Antibody replacements against a 4Fe-4S dicluster protein

The target is a 4Fe-4S dicluster domain-containing protein from Eubacteriales: MANEMNVQEEKTVYYILDNCTRCGRCAQKCPLHALVPRQGHYRIDLRFCDGCGICYDICPIGAVARESACKQET

The starting antibody Fv, numbered sequentially along each chain: VH: EVQLVESGGGLVQPGGSLRLSCAASGFTSDLYVDHWVRQAPGKGLEWVASIGAYTGITSYADSVKGRFTISADTSKNTAYLQMNSLRAEDTAVYYCARLDVVYDSSGRFILKFYWGQGTLVTVSS VL: DIQMTQSPSSLSASVGDRVTITCRASQSVNDKYLAWYQQKPGKAPKLLIYSASNLASGVPSRFSGSRSGTDFTLTISSLQPEDFATYYCQQLGESASLTFGQGTKVELK

Co-folded model of the target and the binder:
């Protein structure tokens, strides 16, 4: 009964793969500035990201992935 | 209660410089982008610059590139606009605005804009 | 760059009239990045509609927003004395840029 307040908005989840060259194109273009530089490659801060997909579309080497519809837990 | 307060406006000669401040209070989220938006007397709203508080990434309108610099000090919850090489057409009320990312009671992702009261910059010879 | 062409630039109306204001985007815009504001002289803009169609907190239900293709519309179903103001659409774009329509001044007839 109290759990209705915990409903999360459904959105596409994007993440950065290991082949990222850290060129910065995605971070610059993000409408919400949700891409944070880290050692090695960018990381998407999912608290800021609304799942718009601009970073996925713009990456020249395909280093942005999206979560599949069938998630598996480990 | 959240609040944005601009300061630093005034009268300045063409070619001069001025620094605006936007002090934020009452915000609990660290998820935001700060903007400067200006309005010339009798005219519409014009975006000037944006900064992501967490990333430090900036962007500028073409009309101000190379002359204006947006910055932020997150420890003071304050954004700044350094305006150099001022021109008469820069005369305007300068608003700061904060884009905040919040989740409603249903868990929906919401973009909210908050606005300060504005500070007047007059560039006049 | 996305252009937002707002029309009309001004209109005269009476209390009780239905008022419609349109912003046309030069290309497709995501609904969640489109907002409508009201501004009165000497005051900061006030958010009316977010995500193209959602009423902001405390905004009367006579205000509504809608979309048809690249046309976004703000409607006031029955104009009230406090609604005489200037209205703007706003689009959030790439690089956290903002684009505003030119504004629509709603005046008492």
């Amino acid at each position: 009964m109290a759990n209705e307040m915990n409903v999360q908005e459904e959105k596409t989840v994007y993440y950065i793969l290991d082949n990222c060259t850290r060129c910065g194109r995605c971070a610059q273009k993000c409408p919400l500035h949700a891409l944070v530089p880290r050692q090695g490659h960018y990381r998407i801060d999912l608290r800021f990201c609304d799942g718009c997909g601009i970073c996925y579309d713009i990456c020249p080497i395909g280093a942005v992935a999206r979560e599949s519809a069938c998630k598996q837990e480990t | 209660e959240v609040q944005l307060v601009e300061s630093g406006g005034g009268l300045v000669q063409p070619g001069g410089s001025l620094r605006l401040s936007c002090a934020a209070s009452g915000f609990t989220s660290d998820l935001y982008v700060d903007h400067w938006v200006r309005q010339a007397p009798g005219k519409g709203l014009e975006w000037v610059a944006s900064i992501g508080a967490y990333t430090g990434i900036t962007s500028y309108a073409d009309s101000v590139k190379g002359r204006f610099t947006i910055s932020a000090d997150t420890s003071k919850n304050t954004a700044y606009l350094q305006m150099n090489s001022l021109r008469a057409e820069d005369t305007a009320v300068y608003y700061c605005a904060r884009l905040d990312v919040v989740y409603d009671s249903s868990g929906r992702f919401i973009l909210k804009f908050y606005w300060g009261q504005g500070t007047l910059v007059t560039v006049s010879s | 760059d996305i252009q937002m062409t707002q029309s009309p630039s001004s209109l005269s109306a009476s209390v009780g009239d239905r008022v419609t204001i349109t912003c046309r985007a030069s290309q497709s815009v995501n609904d969640k990045y489109l907002a409508w504001y009201q501004q009165k002289p000497g005051k900061a803009p006030k958010l009316l509609i977010y995500s193209a169609s959602n009423l902001a907190s405390g905004v009367p239900s006579r205000f509504s927003g809608s979309r048809s293709g690249t046309d976004f519309t703000l409607t006031i179903s029955s104009l009230q004395p406090e609604d005489f103001a200037t209205y703007y659409c706003q689009q959030l774009g790439e690089s956290a840029s903002l684009t505003f329509g030119q504004g629509t001044k709603v005046e008492l007839k």

Every structure and every verdict on binding here comes from prediction, not measurement.

1. What does heavy Y54K/V101P do, given that Tyr54 rests on target Val36 and Val101 grazes target Arg47 and Phe48? Result: Computed binding goes down, and no reliable pose emerges. Lysine may suit the nonpolar valine poorly, or proline may distort CDR-H3.

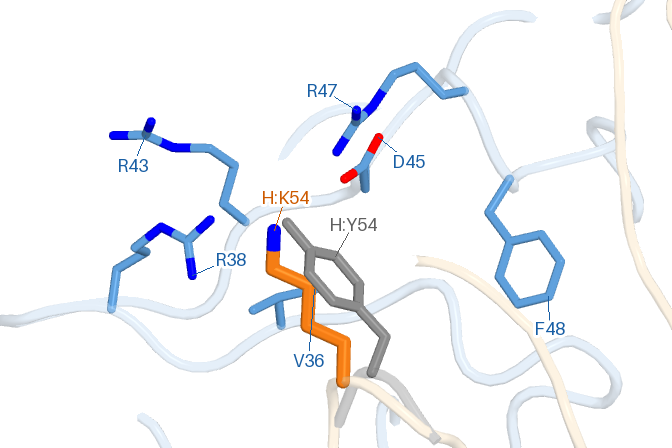
Heavy Y54K near target Val36 and Phe48; in close-ups, old side chains are gray, new ones orange and target residues blue. In every panel, a dashed line is a polar contact in that particular model; the text goes by what most predictions agree on, which may be fewer bonds.

2. How does heavy L31R/Y54T/V102Y/F109M fare? Leu31 lies against target Arg47 and Phe48, Tyr54 against Val36, and Phe109 against Leu32 and Phe48 through Asp50; Val102 has no stable contact. Result: The ranking is essentially unchanged. Arg31 keeps target Phe48 and forms a salt bridge with Asp45, perhaps offset by repulsion from Arg47. Met109 gives up target Leu32, while Thr54 and Tyr102 hold nothing steadily.

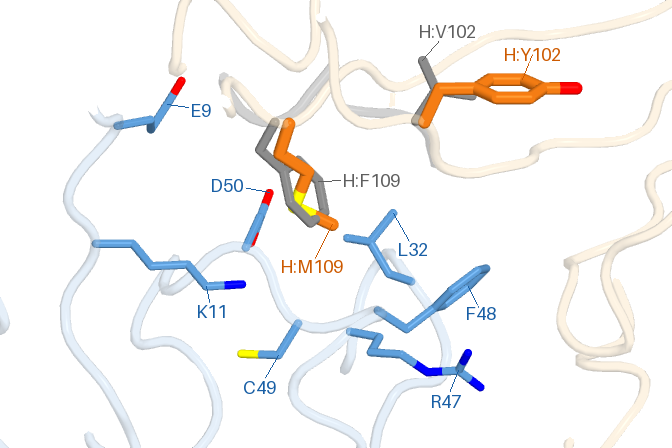
Heavy F109M/V102Y with target Leu32 and Arg47 through Asp50.

3. What follows from heavy L31F/Y103R/G107E with light Y33F? Heavy Leu31 contacts target Arg47 and Phe48, Tyr103 hydrogen-bonds to target Lys11, and Gly107 is free. Light Tyr33 touches target Pro31 and hydrogen-bonds to Asp50. Result: The predicted effect is strongly negative, leaving the pose uncertain. Phenylalanine lacks the hydroxyl that bound target Asp50, and arginine could repel Lys11, though neither cause is isolated.

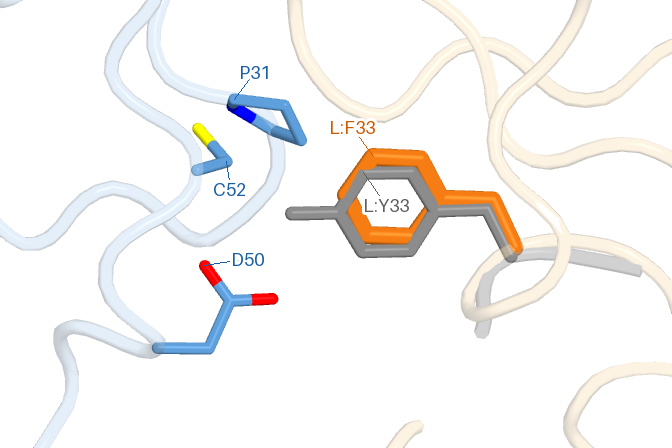
Light Y33F, laid onto the parent's pose, with target Pro31, Asp50 and Cys52.

4. What about heavy S59T/L111F, where Ser59 brushes target Gln28 and Leu111 meets target Leu32? Result: The variant ranks lower and cannot be placed confidently. A rigid ring may fit against the target's leucine less well.

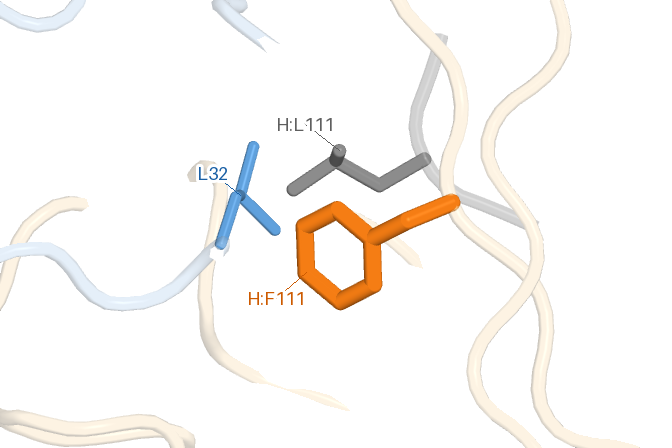
Heavy L111F beside target Leu32.

5. Heavy Asp30 forms a salt bridge with target Arg47, and Phe109 covers target Leu32 and Phe48 through Asp50. What does heavy D30G/F109V bring? Result: The pair is computed to be unfavorable, with no dependable pose. Glycine cannot make the salt bridge, and valine may be too short to span that patch.

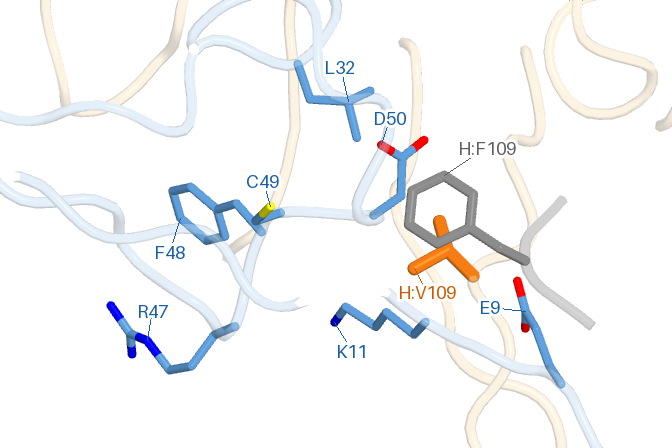
Heavy F109V with target Leu32 and Arg47 through Asp50.

6. What happens with heavy L31V/V33I, when Leu31 sits on target Arg47 and Phe48, and Val33 on target Leu32 and His33? Result: The modelled interface improves, and this design becomes the parent. Val31 keeps the same partners, while Ile33 lies against target Leu32 and Phe48. Shrinking one side chain and lengthening the other probably fits this hydrophobic patch more closely.

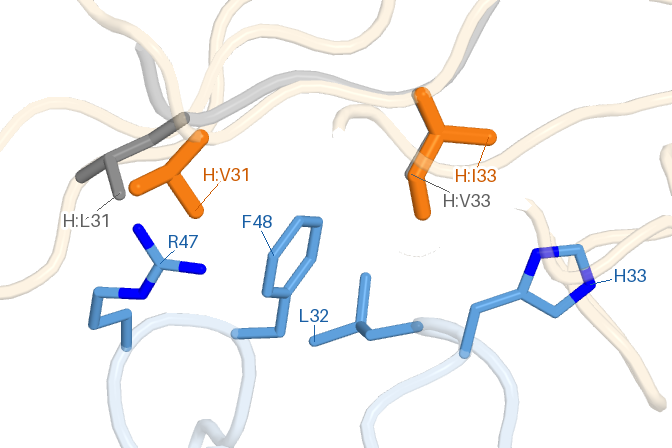
Heavy V33I/L31V, with the old binder laid onto the new pose, near target Leu32, His33, Arg47 and Phe48.

7. How does heavy V101I/F109M compare? Val101 only skims target Arg47, while Phe109 still covers target Leu32 and Phe48 through Asp50. Result: Computed binding goes up, and both replacements are kept. Ile101 reaches target Phe48; Met109 touches target Gln8, Cys49 and Asp50, with a backbone hydrogen bond to Gln8. Extra nonpolar contact with Phe48 is a plausible reason, though the credit cannot be divided.

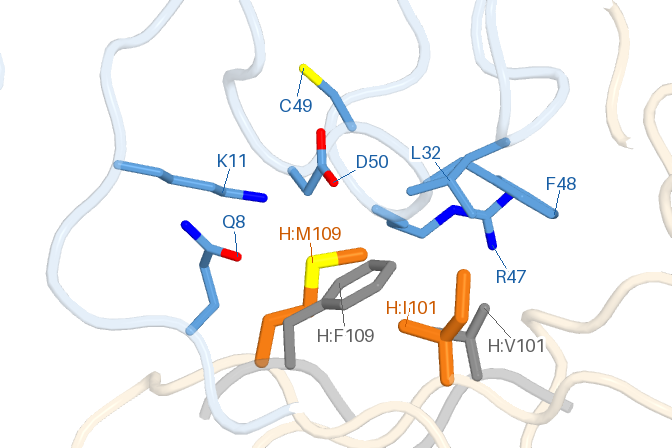
Heavy F109M/V101I with target Gln8, Leu32, Phe48, Cys49 and Asp50.

8. What comes of heavy Y54I/T55S with light Y33R/A96P? Heavy Tyr54 now has no lasting contact, and Thr55 touches target Val36 and Phe48. Light Tyr33 meets target Pro31 and hydrogen-bonds to Asp50; Ala96 touches target His33 and makes backbone hydrogen bonds with Cys30 and Pro31. Result: The design ranks higher and is the new parent, in a shifted pose. Heavy Ile54 takes up target Val36 and Phe48, Ser55 keeps Val36, and Ile57 gains Pro37. Light Arg33 forms a salt bridge with target Asp50, and Pro96 nestles against target Gln28 through Cys30 and His33. Better packing may outweigh the salt bridges lost from light Lys32 and Glu94.

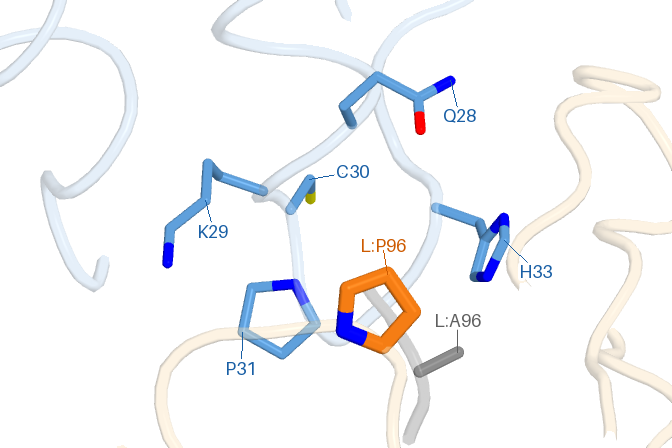
Light A96P, with the old binder laid onto the new pose, near target Gln28 through Pro31 and His33.

9. What is the effect of heavy S55G/Y103L with light K32G/S95A? Heavy Ser55 touches target Val36, and Tyr103 now hydrogen-bonds to the backbone of target Arg47. Light Lys32 grazes target Asp50, and Ser95 grazes target Lys29 and Pro31. Result: The modelled interface deteriorates sharply, with no trustworthy pose. Leucine cannot supply tyrosine's hydrogen bond, and the glycines may loosen their loops.

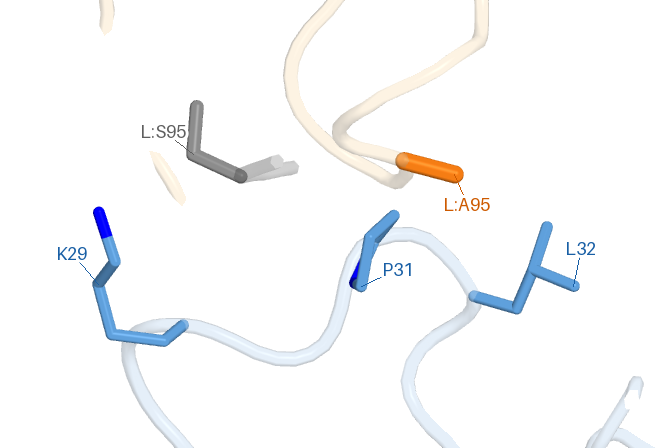
Light S95A, laid onto the parent's pose, with target Lys29, Pro31 and Leu32.

10. Heavy Ile101 rests on target Phe48, and Ser106 brushes target Asn6. How does heavy I101F/S106N turn out? Result: The predicted effect is negative. Phe101 touches target Leu32 as well as Phe48, and Asn106 skims Gln8. However, heavy Leu111 loses target Leu32, heavy Gly52 loses its bond to His33, and light Leu92 loses Pro31, suggesting that the ring displaces its neighbors.

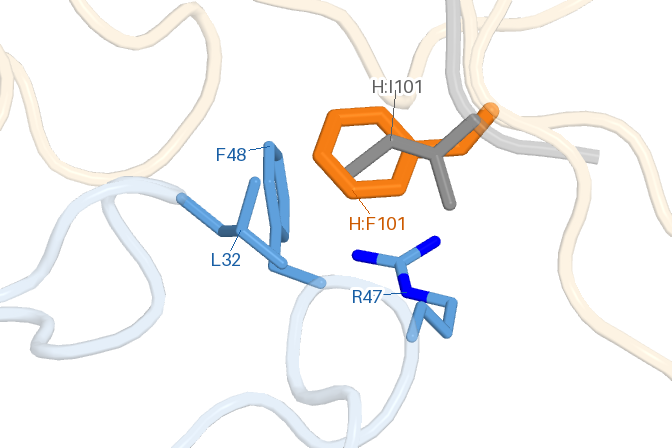
Heavy I101F with target Leu32, Arg47 and Phe48.

11. What does heavy G52Y with light R33K do? The backbone of heavy Gly52 hydrogen-bonds to target His33, while light Arg33 touches target Pro31 and pairs with Asp50. Result: Computed binding drops steeply, and the pose is unresolved. Lysine preserves the charge, so crowding by tyrosine where there was no side chain seems the likelier cause.

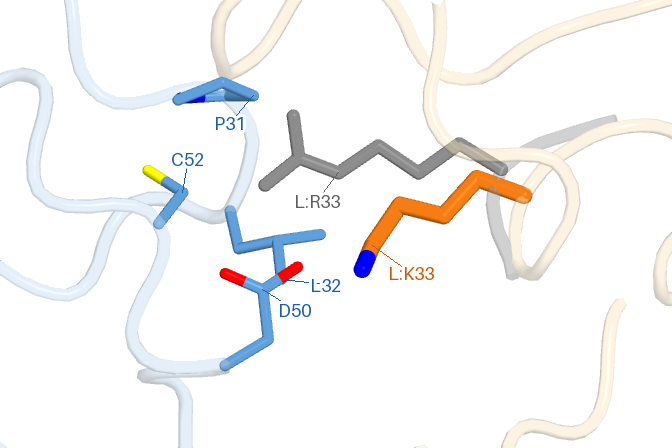
Light R33K, laid onto the parent's pose, with target Pro31, Leu32, Asp50 and Cys52.

12. And heavy S55L/L111I, with Ser55 against target Val36 and Leu111 against target Leu32? Result: This ranks far lower and yields no convincing pose. Leucine may be too large for heavy position 55, or isoleucine's earlier branch may spoil the fit at 111.

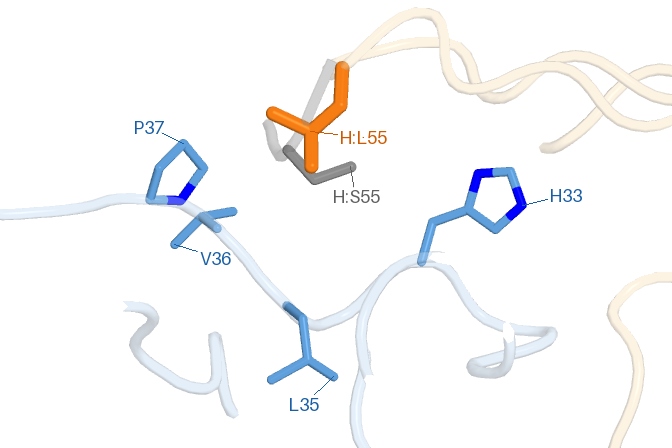
Heavy S55L with target His33, Leu35, Val36 and Pro37.

13. How does heavy S50R/I51V/L111F with light L92M fare? Heavy Ser50 and Ile51 graze target His33, heavy Leu111 meets target Leu32, and light Leu92 meets target Pro31. Result: The set is computed to be highly unfavorable, and its placement is uncertain. Arginine could crowd target His33, and Phe111 was also in round 4's lower-ranked variant.

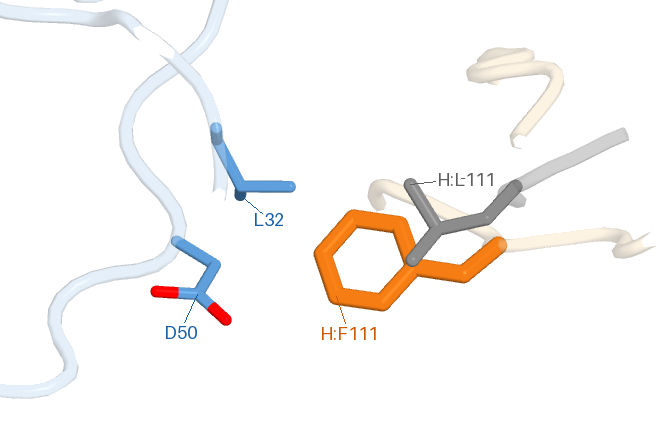
Heavy L111F with target Leu32 and Asp50.

14. What follows from heavy I54T with light D31S/E94D/P96A? Heavy Ile54 covers target Val36 and Phe48. Light Asp31 is free, Glu94 skims target Lys29, Pro31 and Ile54, and Pro96 lies along target Gln28 through Cys30 and His33. Result: Computed binding holds level. Heavy Thr54 keeps target Phe48 and hydrogen-bonds to Arg47. Light Asp94 forms a salt bridge with target Lys29, Ala96 retains only His33, and Ser31 stays free. New polar contacts appear to balance lost packing as the bonds around target His33 rearrange.

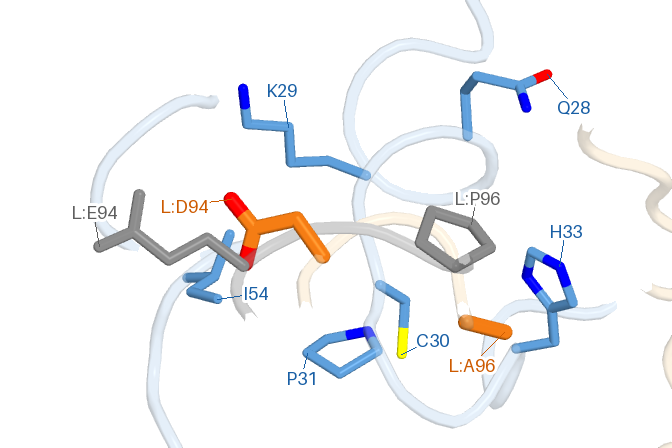
Light P96A/E94D with target Gln28 through Pro31, His33 and Ile54.

15. What if light R33Y/P96A restores the starting residues, where Arg33 holds target Pro31 and Asp50, and Pro96 lines target Gln28 through Cys30 and His33? Result: The predicted effect is neutral, so the parent stays. Tyr33 hydrogen-bonds to target Asp50, Ala96 bonds to the backbone of target Cys30, and light Lys32 regains its salt bridge with Asp50. This suggests that round 8's gain comes mainly from its heavy replacements.

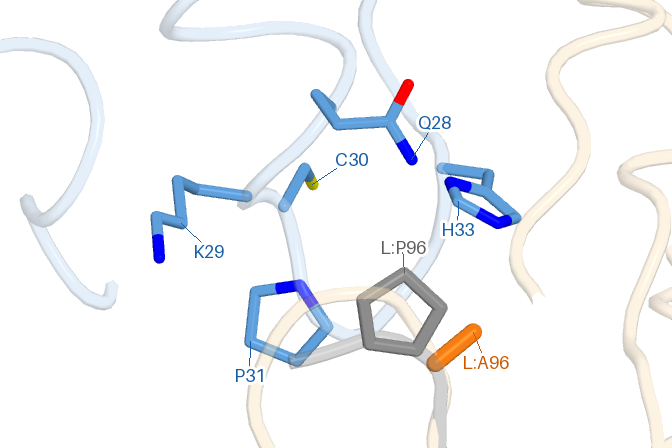
Light P96A with target Gln28 through Pro31 and His33.

16. What comes of heavy T58S/I101L/Y103N with light S95N? Heavy Thr58 brushes target Gln28, Ile101 rests on target Phe48, and Tyr103 bonds to the backbone of target Arg47; light Ser95 grazes target Lys29 and Pro31. Result: Computed binding falls a long way, without a reliable pose. Asparagine may be too short to replace tyrosine's bond, though the other replacements could contribute.

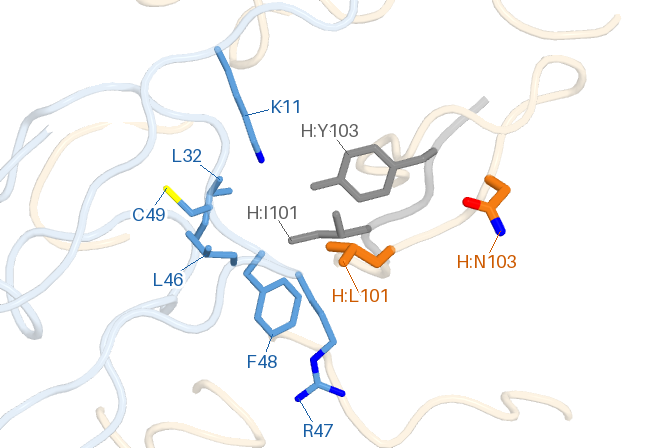
Heavy I101L/Y103N with target Lys11, Leu32 and Leu46 through Cys49.

17. How does heavy I54T/V102I/I110L with light P96A compare? Heavy Ile54 contacts target Val36 and Phe48, Val102 and Ile110 hold nothing steadily, and light Pro96 lines target Gln28 through Cys30 and His33. Result: It ranks alongside the parent. Heavy Thr54 again bonds to target Arg47 and touches Phe48, while Ile102 and Leu110 remain free. Light Ala96 bonds to the backbone of target Cys30, and light Glu94 pairs with target Lys29, probably offsetting lost packing.

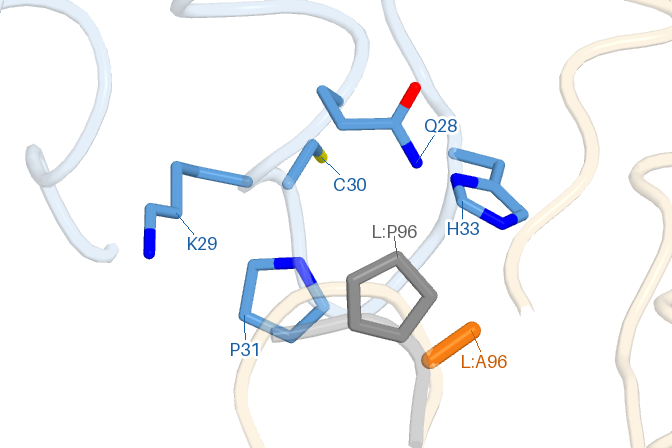
Light P96A beside target Gln28 through Pro31 and His33.

The best design is round 8's, carrying heavy L31V/V33I/Y54I/T55S/V101I/F109M and light Y33R/A96P. It ranks far above the start, with a confidently predicted interface: VH: EVQLVESGGGLVQPGGSLRLSCAASGFTSDVYIDHWVRQAPGKGLEWVASIGAISGITSYADSVKGRFTISADTSKNTAYLQMNSLRAEDTAVYYCARLDIVYDSSGRMILKFYWGQGTLVTVSS VL: DIQMTQSPSSLSASVGDRVTITCRASQSVNDKRLAWYQQKPGKAPKLLIYSASNLASGVPSRFSGSRSGTDFTLTISSLQPEDFATYYCQQLGESPSLTFGQGTKVELK

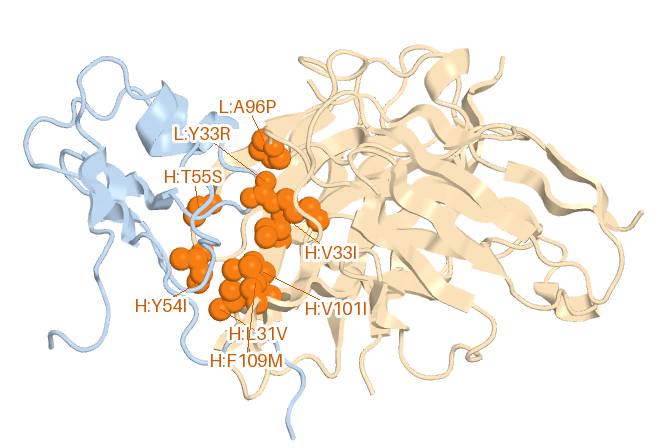
The final complex, with the target pale blue, the binder pale orange and side chains that differ from the start as orange spheres.

The predictions favor moderately sized aliphatic side chains around target Leu32, Val36 and Phe48: heavy Val31, Ile33, Ile54, Ile101, Met109 and Leu111, with threonine tolerated at 54. Around this core they favor heavy Asp30 and Tyr103 for target Arg47, small residues at heavy 52 and 55 near target His33 and Val36, and light Leu92 on target Pro31. Light 33 suits arginine or tyrosine, each able to bond to target Asp50, and light 96 accepts proline or alanine.

They disfavor added bulk at heavy 50, 52, 55 and 101, and every variant that replaces heavy Tyr103 or Leu111 ranks lower. Each of those changes comes with others, so these cautions are inferences.